Biochemist: How does a nanobody grip a patch where exposed hydrophobic side chains lie among arginines and aspartates? It has to cover the greasy parts without stranding a charge. The site belongs to an M10 family metallopeptidase C-terminal domain-containing protein from an unclassified Arsenophonus.

The target sequence, possibly just one domain, is: MRTGPVERNIFVYLSFEDSKSSAPDRIMDFQTGEDKIDLSCLNKILYDNYSGQHILNFVNDFDRKPGEMKIIYDPVSHWSRLLINTNNDDISDFAIDIYGYVNKFTDFILNQ

The starting nanobody is: EVQLVESGGGLVQAGGSLRLSCVASGITIEDNILAWYRQPPGNERDWVATIVGDYTQYADSVKGRFTVSRDNAKNTLYLQMNSLEPEDTATYYCWDLENEIWGQGTLVTVSS

Co-folded model of the target and the binder:
Amino acid sequence: MRTGPVERNIFVYLSFEDSKSSAPDRIMDFQTGEDKIDLSCLNKILYDNYSGQHILNFVNDFDRKPGEMKIIYDPVSHWSRLLINTNNDDISDFAIDIYGYVNKFTDFILNQ
Amino acid sequence: EVQLVESGGGLVQAGGSLRLSCVASGITIEDNILAWYRQPPGNERDWVATIVGDYTQYADSVKGRFTVSRDNAKNTLYLQMNSLEPEDTATYYCWDLENEIWGQGTLVTVSS
């Protein structure tokens, strides 16, 4: 039962160095449909770095394109991992660990 | 190639203890979301525990009896099982969320 006030948090990432795969940031207590993960600054960095040819987009499998994102959720433990590939390989360089389900259609801010 | 190898299972009397190990290759245990699951004979896999950085989480049925930990130097995940009950009889698996890879399992049999 939730007994405290409803909080709506926006988790803002300004640089790909903010949450590298080797030291991922961890969001505790993510509220699906209420909280947001703001990746709009990262999206602009990619857009600028690749002359507008790459933006953040969700994929099923990485295909060596900068900006590819995956989110994996374990419904039993309730942990999610967001993965972003920032370069031309199949290995993500950016990751966020999130306690909670994150709806990829509603819970991200990708554009200003 | 990512591989997970469990060991440490065996036959133990009720009330006893065992420590399971999961040795990883191809990933760094410290940097990933890892879990223990178990599959009782003739049943589906049940979640046991998850470790994310310094945070640990347990199924209600094992809280206070089981402890998950890491040894980063050995790239090994552990499950310390105390006060074992016959209902803990199962094949125990480690699991990596990012790669969605299971180990081969190690059998634990708890006799009454």
């Amino acid at each position: 039962m939730r007994t405290g006030p409803v909080e709506r948090n926006i988790f803002v990432y300004l640089s790909f160095e903010d949450s590298k795969s080797s030291a991922p940031d961890r969001i505790m207590d993510f509220q699906t449909g209420e909280d947001k993960i703001d990746l709009s600054c990262l999206n602009k960095i990619l857009y600028d770095n690749y002359s507008g040819q790459h933006i953040l987009n969700f994929v099923n499998d990485f295909d060596r394109k900068p900006g590819e994102m995956k989110i994996i959720y374990d419904p039993v433990s309730h942990w999610s991992r967001l993965l972003i590939n920032t370069n031309n390989d199949d290995i993500s360089d950016f990751a966020i660990d999130i306690y909670g389900y994150v709806n990829k259609f509603t819970d991200f801010i990708l554009n200003q | 190639e990512v591989q997970l190898v469990e060991s440490g299972g065996g036959l133990v009397q009720a009330g006893g203890s065992l420590r399971l190990s999961c040795v990883a290759s191809g990933i760094t245990i410290e940097d990933n979301i890892l879990a223990w699951y178990r599959q009782p004979p003739g049943n589906e896999r049940d979640w046991v525990a998850t470790i994310v950085g310094d945070y640990t989480q347990y199924a209600d049925s094992v809280k206070g009896r089981f402890t998950v930990s890491r040894d980063n130097a050995k790239n090994t995940l552990y499950l310390q099982m105390n006060s074992l009950e016959p209902e803990d009889t199962a094949t125990y698996y480690c699991w990596d969320l990012e790669n969605e890879i299971w180990g081969q399992g190690t059998l634990v049999t708890v006799s009454s």

Structural biologist: Every structure and effect here is predicted, with no binding measurements behind it. Numbering runs sequentially along each chain, with no antibody scheme. Each replacement is made in the reference, the best nanobody so far.

Biochemist: The first trial is Thr50 to Tyr in CDR2, where threonine rests against target Ser77. Which binds more tightly, variant or reference?

Structural biologist: The reference, by a wide predicted margin. The variant has no reliable placement on the target, perhaps because the ring needs more room than this spot offers.

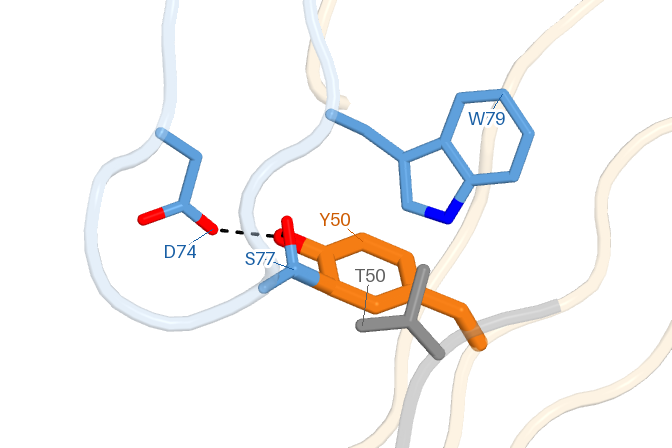
Thr50 to Tyr near target Asp74, Ser77 and Trp79, with the old side chain gray, the new one orange and target residues blue. Dashes in these pictures mark polar contacts in a single prediction; the description keeps to bonds found in a majority of the models.

Biochemist: Tyr55, also in CDR2, lies against target Arg26 and Met28. Is Tyr55 to Leu an upgrade?

Structural biologist: Yes, a predicted upgrade, and it becomes the reference. Leucine meets target Met28 and Trp79, while binder Asp54 gains a salt bridge to target Arg26 and binder Glu100 reaches target Ile72. A compact hydrophobic group probably nestles better here.

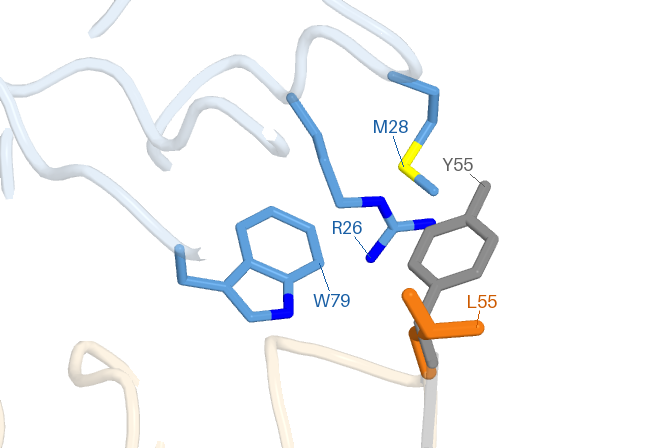
Tyr55 to Leu, with target Arg26, Met28 and Trp79.

Biochemist: Glu98 in CDR3 touches target Arg81 and Leu83, forming a salt bridge with the arginine. Does Glu98 to Tyr improve on the reference?

Structural biologist: No, it's a large computed downgrade. No convincing complex emerges, plausibly because the arginine loses its countercharge.

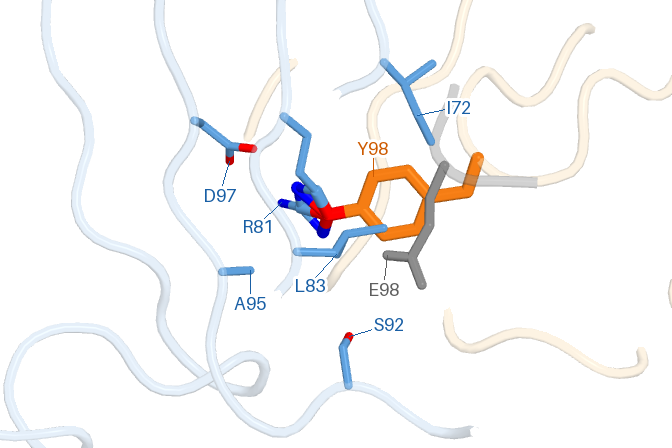
Glu98 to Tyr, with target residues including Ile72, Arg81 and Leu83.

Biochemist: Asn32 in CDR1 hydrogen-bonds to target Arg81. True or false: Asn32 to Gly costs some binding.

Structural biologist: False; predicted binding is retained, and the reference stays. Glycine only grazes the arginine, but binder Ile33 now leans on it, which may compensate.

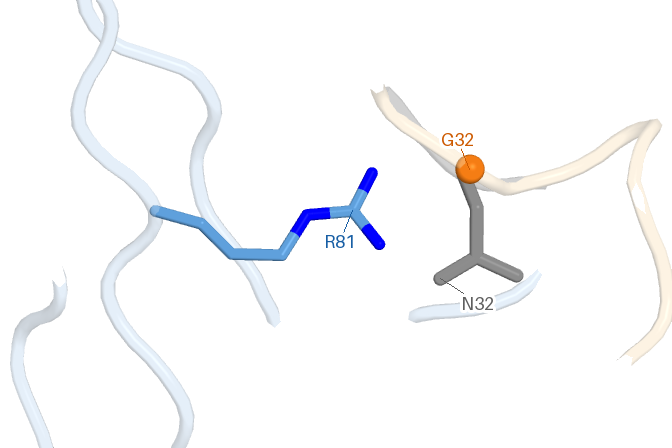
Asn32 to Gly, with target Arg81.

Biochemist: Next door, Asp31 touches target Ser22 and makes a backbone hydrogen bond to target Arg81. Which binds more tightly, Asp31 to Ser or the reference?

Structural biologist: The variant, in the prediction, so we carry it forward. Serine keeps both contacts and adds a hydrogen bond to the backbone of target Ser21, suggesting that a small hydroxyl group suits this loop. Binder Ile33 gains contact with target Arg81 as binder Asn32 loses its bond there.

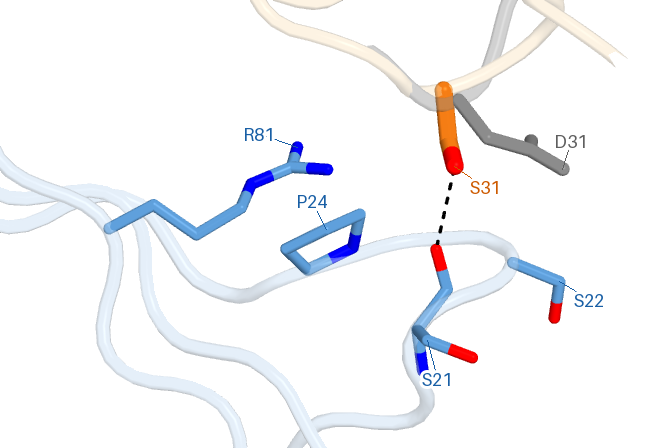
Asp31 to Ser, with target Ser21, Ser22, Pro24 and Arg81.

Biochemist: Leu97 in CDR3 sits against target Ile72 and Trp79. Is Leu97 to Arg an upgrade?

Structural biologist: No, a steep predicted downgrade, with no dependable binding geometry. A long, charged side chain is probably a poor match for those hydrophobic neighbours.

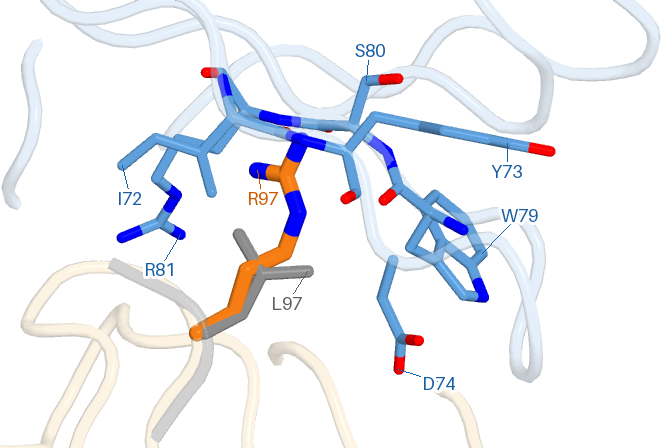
Leu97 to Arg, laid onto the earlier design's pose, with target residues including Ile72, Asp74, Trp79 and Arg81.

Biochemist: Val52 in CDR2 contacts target Trp79 and Asp97, with a backbone hydrogen bond to target Arg26. Does Val52 to Thr improve on the reference?

Structural biologist: No, modelled binding falls sharply. Threonine keeps the packing but loses the hydrogen bond, and fresh contacts from binder Thr50 to target Ser77 and binder Leu97 to target Asp74 don't compensate. The shape is similar, so the likely cost is a hydroxyl where a methyl belongs.

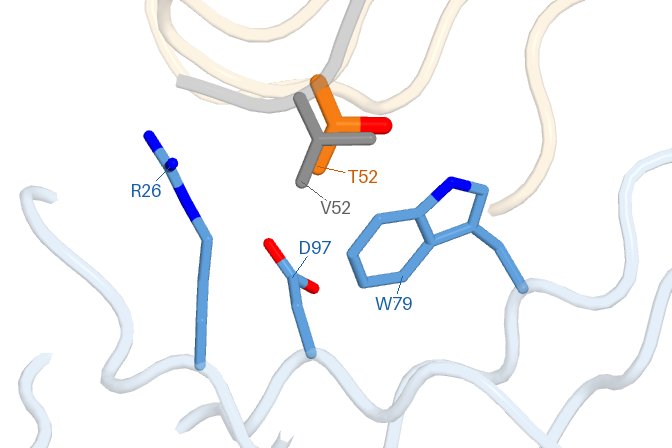
Val52 to Thr, with target Arg26, Trp79 and Asp97.

Biochemist: Trp95 in CDR3 now just brushes target Asp74. True or false: Trp95 to Tyr costs some binding.

Structural biologist: False; it gains predicted binding and becomes the reference. Tyrosine makes equally little contact, though binder Leu97 now reaches target Asp74. The smaller ring may let the loop settle, but the contacts don't establish why.

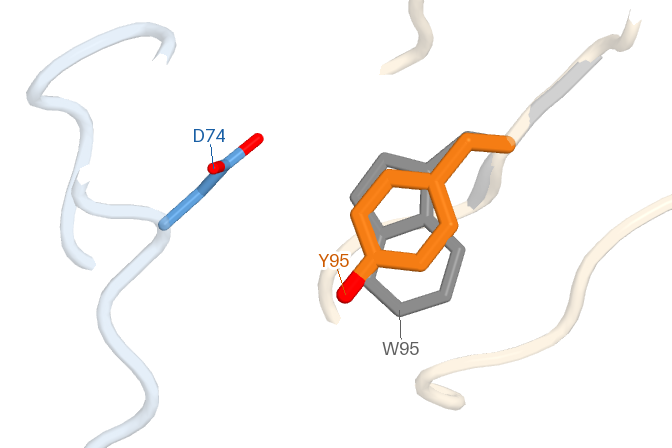
Trp95 to Tyr, with target Asp74.

Biochemist: Glu98 still pairs with target Arg81 and touches target Leu83. Which binds more tightly, Glu98 to Leu or the reference?

Structural biologist: The reference is predicted to, by far. The variant finds no credible position. Leucine might suit the neighbouring leucine, but like tyrosine it offers the arginine no charge.

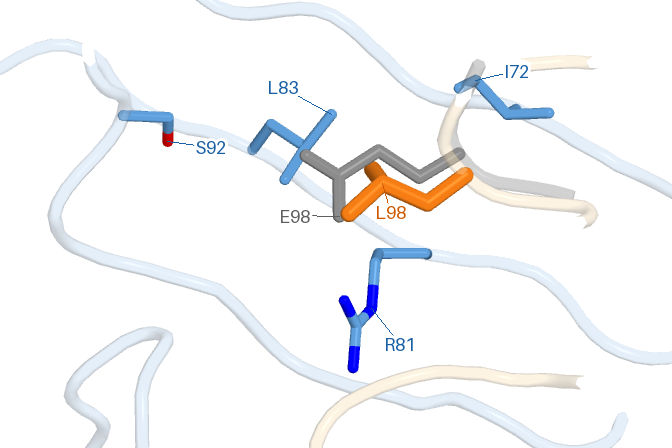
Glu98 to Leu, with target Ile72, Arg81, Leu83 and Ser92.

Biochemist: Asp54 in CDR2 has its salt bridge with target Arg26. Is Asp54 to Phe an upgrade?

Structural biologist: No, a major computed downgrade. The ring hardly meets the arginine. Binder Leu55 also loses that arginine and binder Gln57 stops packing against target Trp79, although binder Thr50 picks up target Ser77. The charge pair seems to anchor this loop.

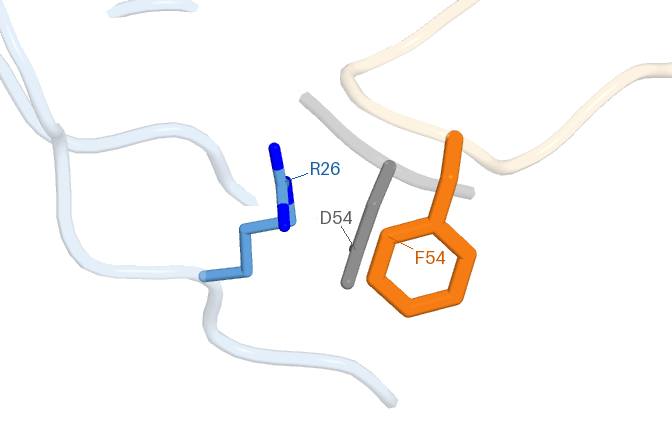
Asp54 to Phe, with target Arg26.

Biochemist: Ser31 touches target Ser22 and has hydrogen bonds with target Ser21 and Arg81. Does Ser31 to Thr improve on the reference?

Structural biologist: No, it's predicted to be a sideways move, so serine stays. Threonine keeps all those interactions and adds contact with target Pro24. The shared hydroxyl probably matters more than the extra methyl.

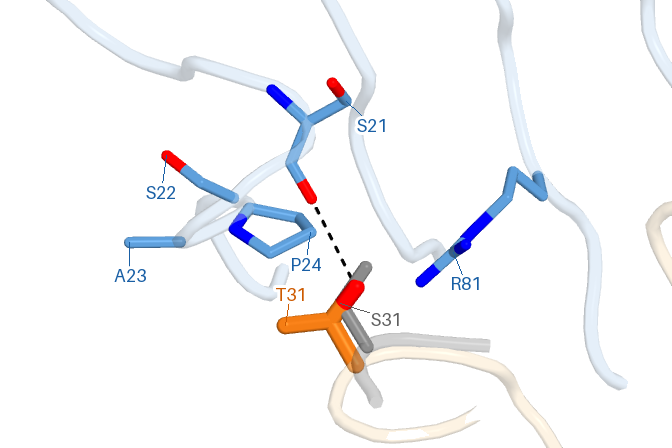
Ser31 to Thr, with target residues including Ser21, Ser22, Pro24 and Arg81.

Biochemist: Back to Val52, against target Trp79 and Asp97 and bonded to target Arg26. True or false: Val52 to Leu costs some binding.

Structural biologist: True, much of the predicted binding is lost. No trustworthy arrangement appears. Leucine is hydrophobic too, so its extra length and different branching are the likely trouble.

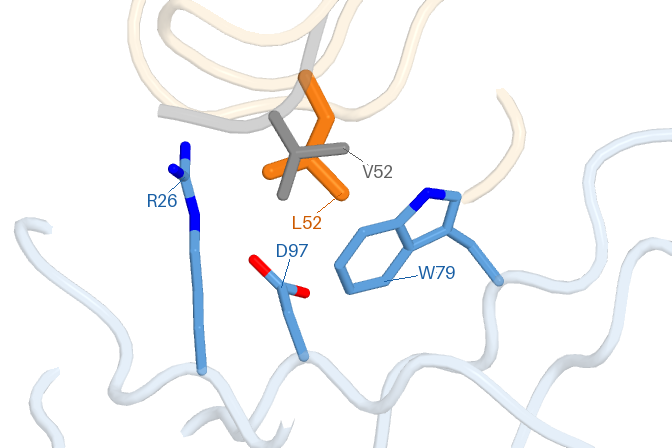
Val52 to Leu, with target Arg26, Trp79 and Asp97.

Biochemist: Glu100 in CDR3 lies against target Ile72. Which binds more tightly, Glu100 to Gln or the reference?

Structural biologist: Neither; the predictions look equivalent, and we keep glutamate. Glutamine holds the same contact, so the charge seems unnecessary. Binder Ser31 loses its bond to target Ser21 without evident cost, a caution against crediting that bond alone.

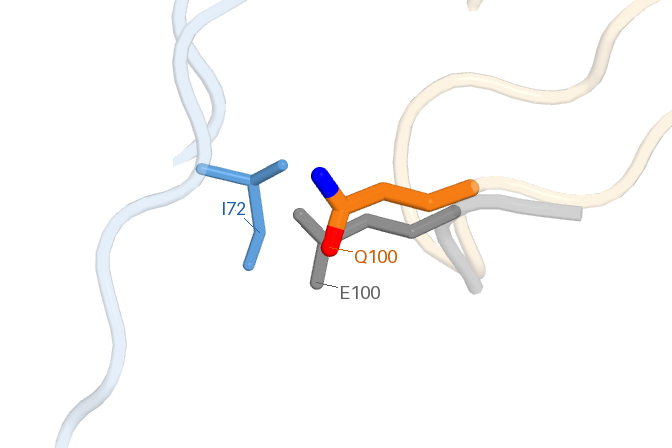
Glu100 to Gln, with target Ile72.

Biochemist: Leu55 currently touches target Arg26, Met28 and Trp79. Is Leu55 to Ile an upgrade?

Structural biologist: No, a predicted downgrade. Isoleucine touches the same residues, but binder Gln57 and Leu97 stop packing against target Trp79, while binder Thr50 and Gln57 engage target Ser77. Branching nearer the backbone may nudge the nanobody off the tryptophan.

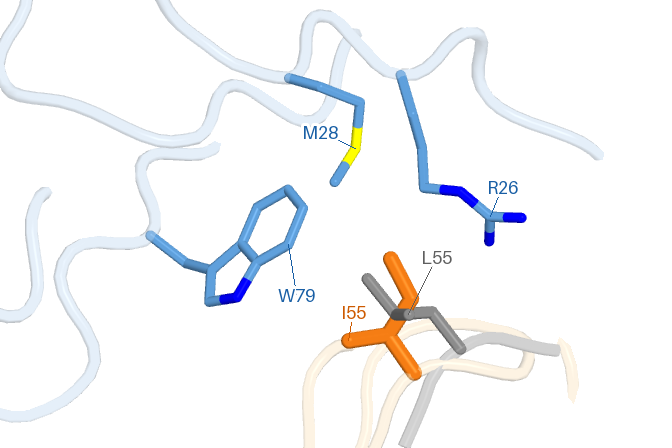
Leu55 to Ile, with target Arg26, Met28 and Trp79.

Biochemist: Leu97 now spans target Ile72, Asp74 and Trp79. Does Leu97 to Val improve on the reference?

Structural biologist: No, it's a severe computed downgrade, leaving the binding mode uncertain. Valine is probably too short to span them. Taken with arginine, this suggests that both size and hydrophobicity count.

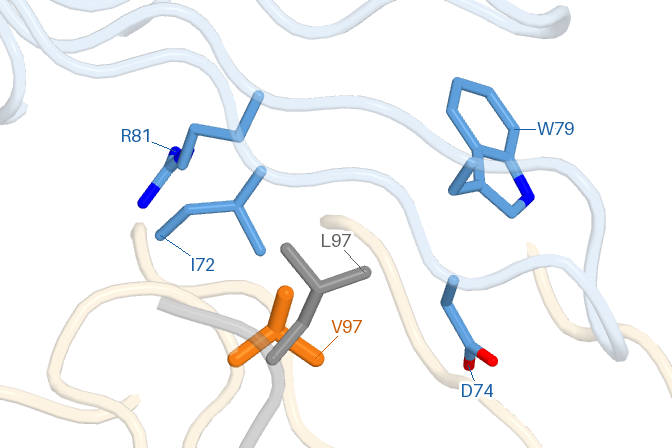
Leu97 to Val, with target Ile72, Asp74, Trp79 and Arg81.

Biochemist: Leu55 to Tyr restores the original residue in the present background, where leucine meets target Arg26, Met28 and Trp79. True or false: it costs some binding.

Structural biologist: True, predicted binding drops. Tyrosine contacts the same residues, but binder Gln57 no longer lies against target Trp79. As with isoleucine, the shape may disturb its neighbour's fit.

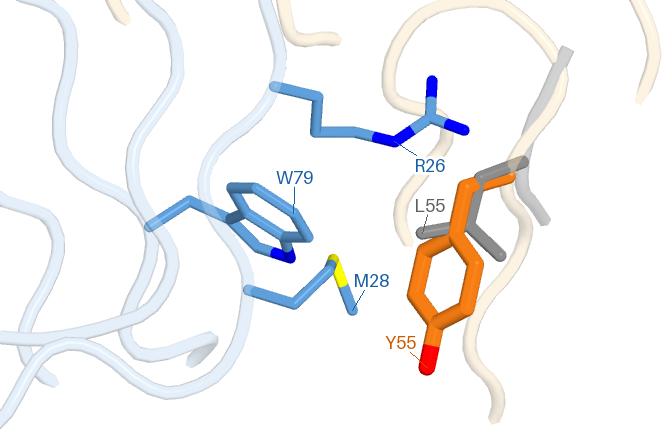
Leu55 to Tyr, with target Arg26, Met28 and Trp79.

Biochemist: Consider Glu98 to Asp, with glutamate paired to target Arg81 and touching target Leu83. Does variant or reference bind more tightly?

Structural biologist: The reference, with a large modelled advantage. Aspartate keeps the salt bridge but loses the leucine contact. Charge alone appears insufficient; glutamate's reach matters too.

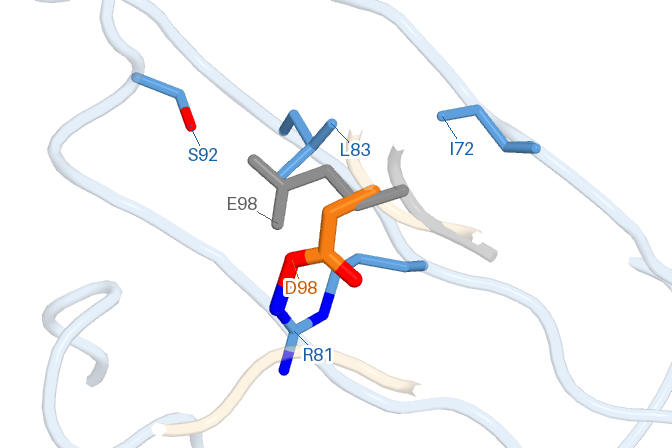
Glu98 to Asp, with target Ile72, Arg81, Leu83 and Ser92.

Biochemist: Is Val52 to Phe an upgrade, with valine still contacting target Arg26, Trp79 and Asp97?

Structural biologist: No, a large predicted downgrade, with no believable docking. The ring probably overfills a space that, judging by threonine and leucine, wants something both small and nonpolar.

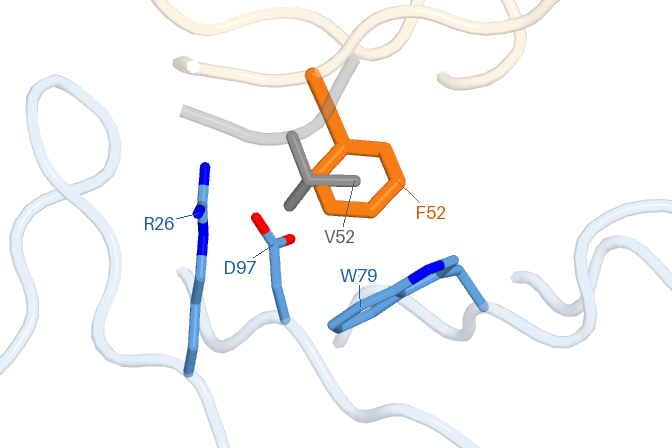
Val52 to Phe, with target Arg26, Trp79 and Asp97.

Biochemist: Which design comes out best overall?

Structural biologist: The one combining Tyr55 to Leu, Asp31 to Ser and Trp95 to Tyr. Its predicted binding is far better than the start's, though confidence in the interface is only moderate.

Its sequence is: EVQLVESGGGLVQAGGSLRLSCVASGITIESNILAWYRQPPGNERDWVATIVGDLTQYADSVKGRFTVSRDNAKNTLYLQMNSLEPEDTATYYCYDLENEIWGQGTLVTVSS

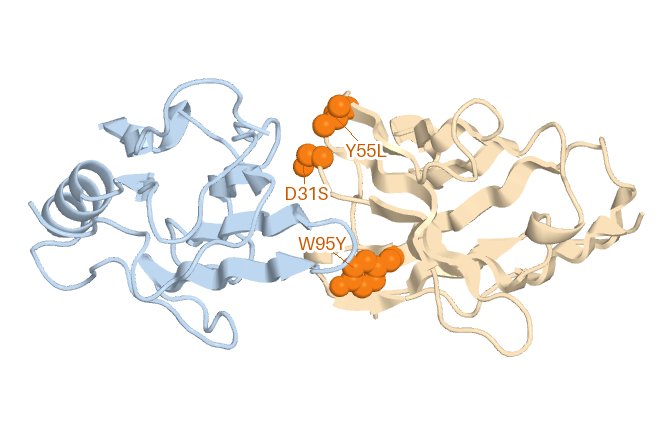
The final complex, with the target pale blue, the binder pale orange and side chains that differ from the start as orange spheres.

Biochemist: So what does this target want from a binder?

Structural biologist: The predictions favor a closely fitted hydrophobic cover for target Trp79, made from binder Val52, Leu55 and Leu97. Binder Ile33 and Gln57 also touch it, and framework Tyr37 and Trp47 meet target Asp74 and Val76, but those positions are untested. The target's arginines call for acids: binder Asp54 for Arg26, and binder Glu98, with its full length, for Arg81.

On the binder, they also favor serine or threonine at 31 and tyrosine over tryptophan at 95, while tolerating glycine at 32 and glutamine at 100. They argue against bulk at 50 or 52, polarity at 52, arginine or a shorter chain at 97, and removing the acid at 54 or 98. Around the target's tryptophan, even a close chemical relative can be a poor substitute.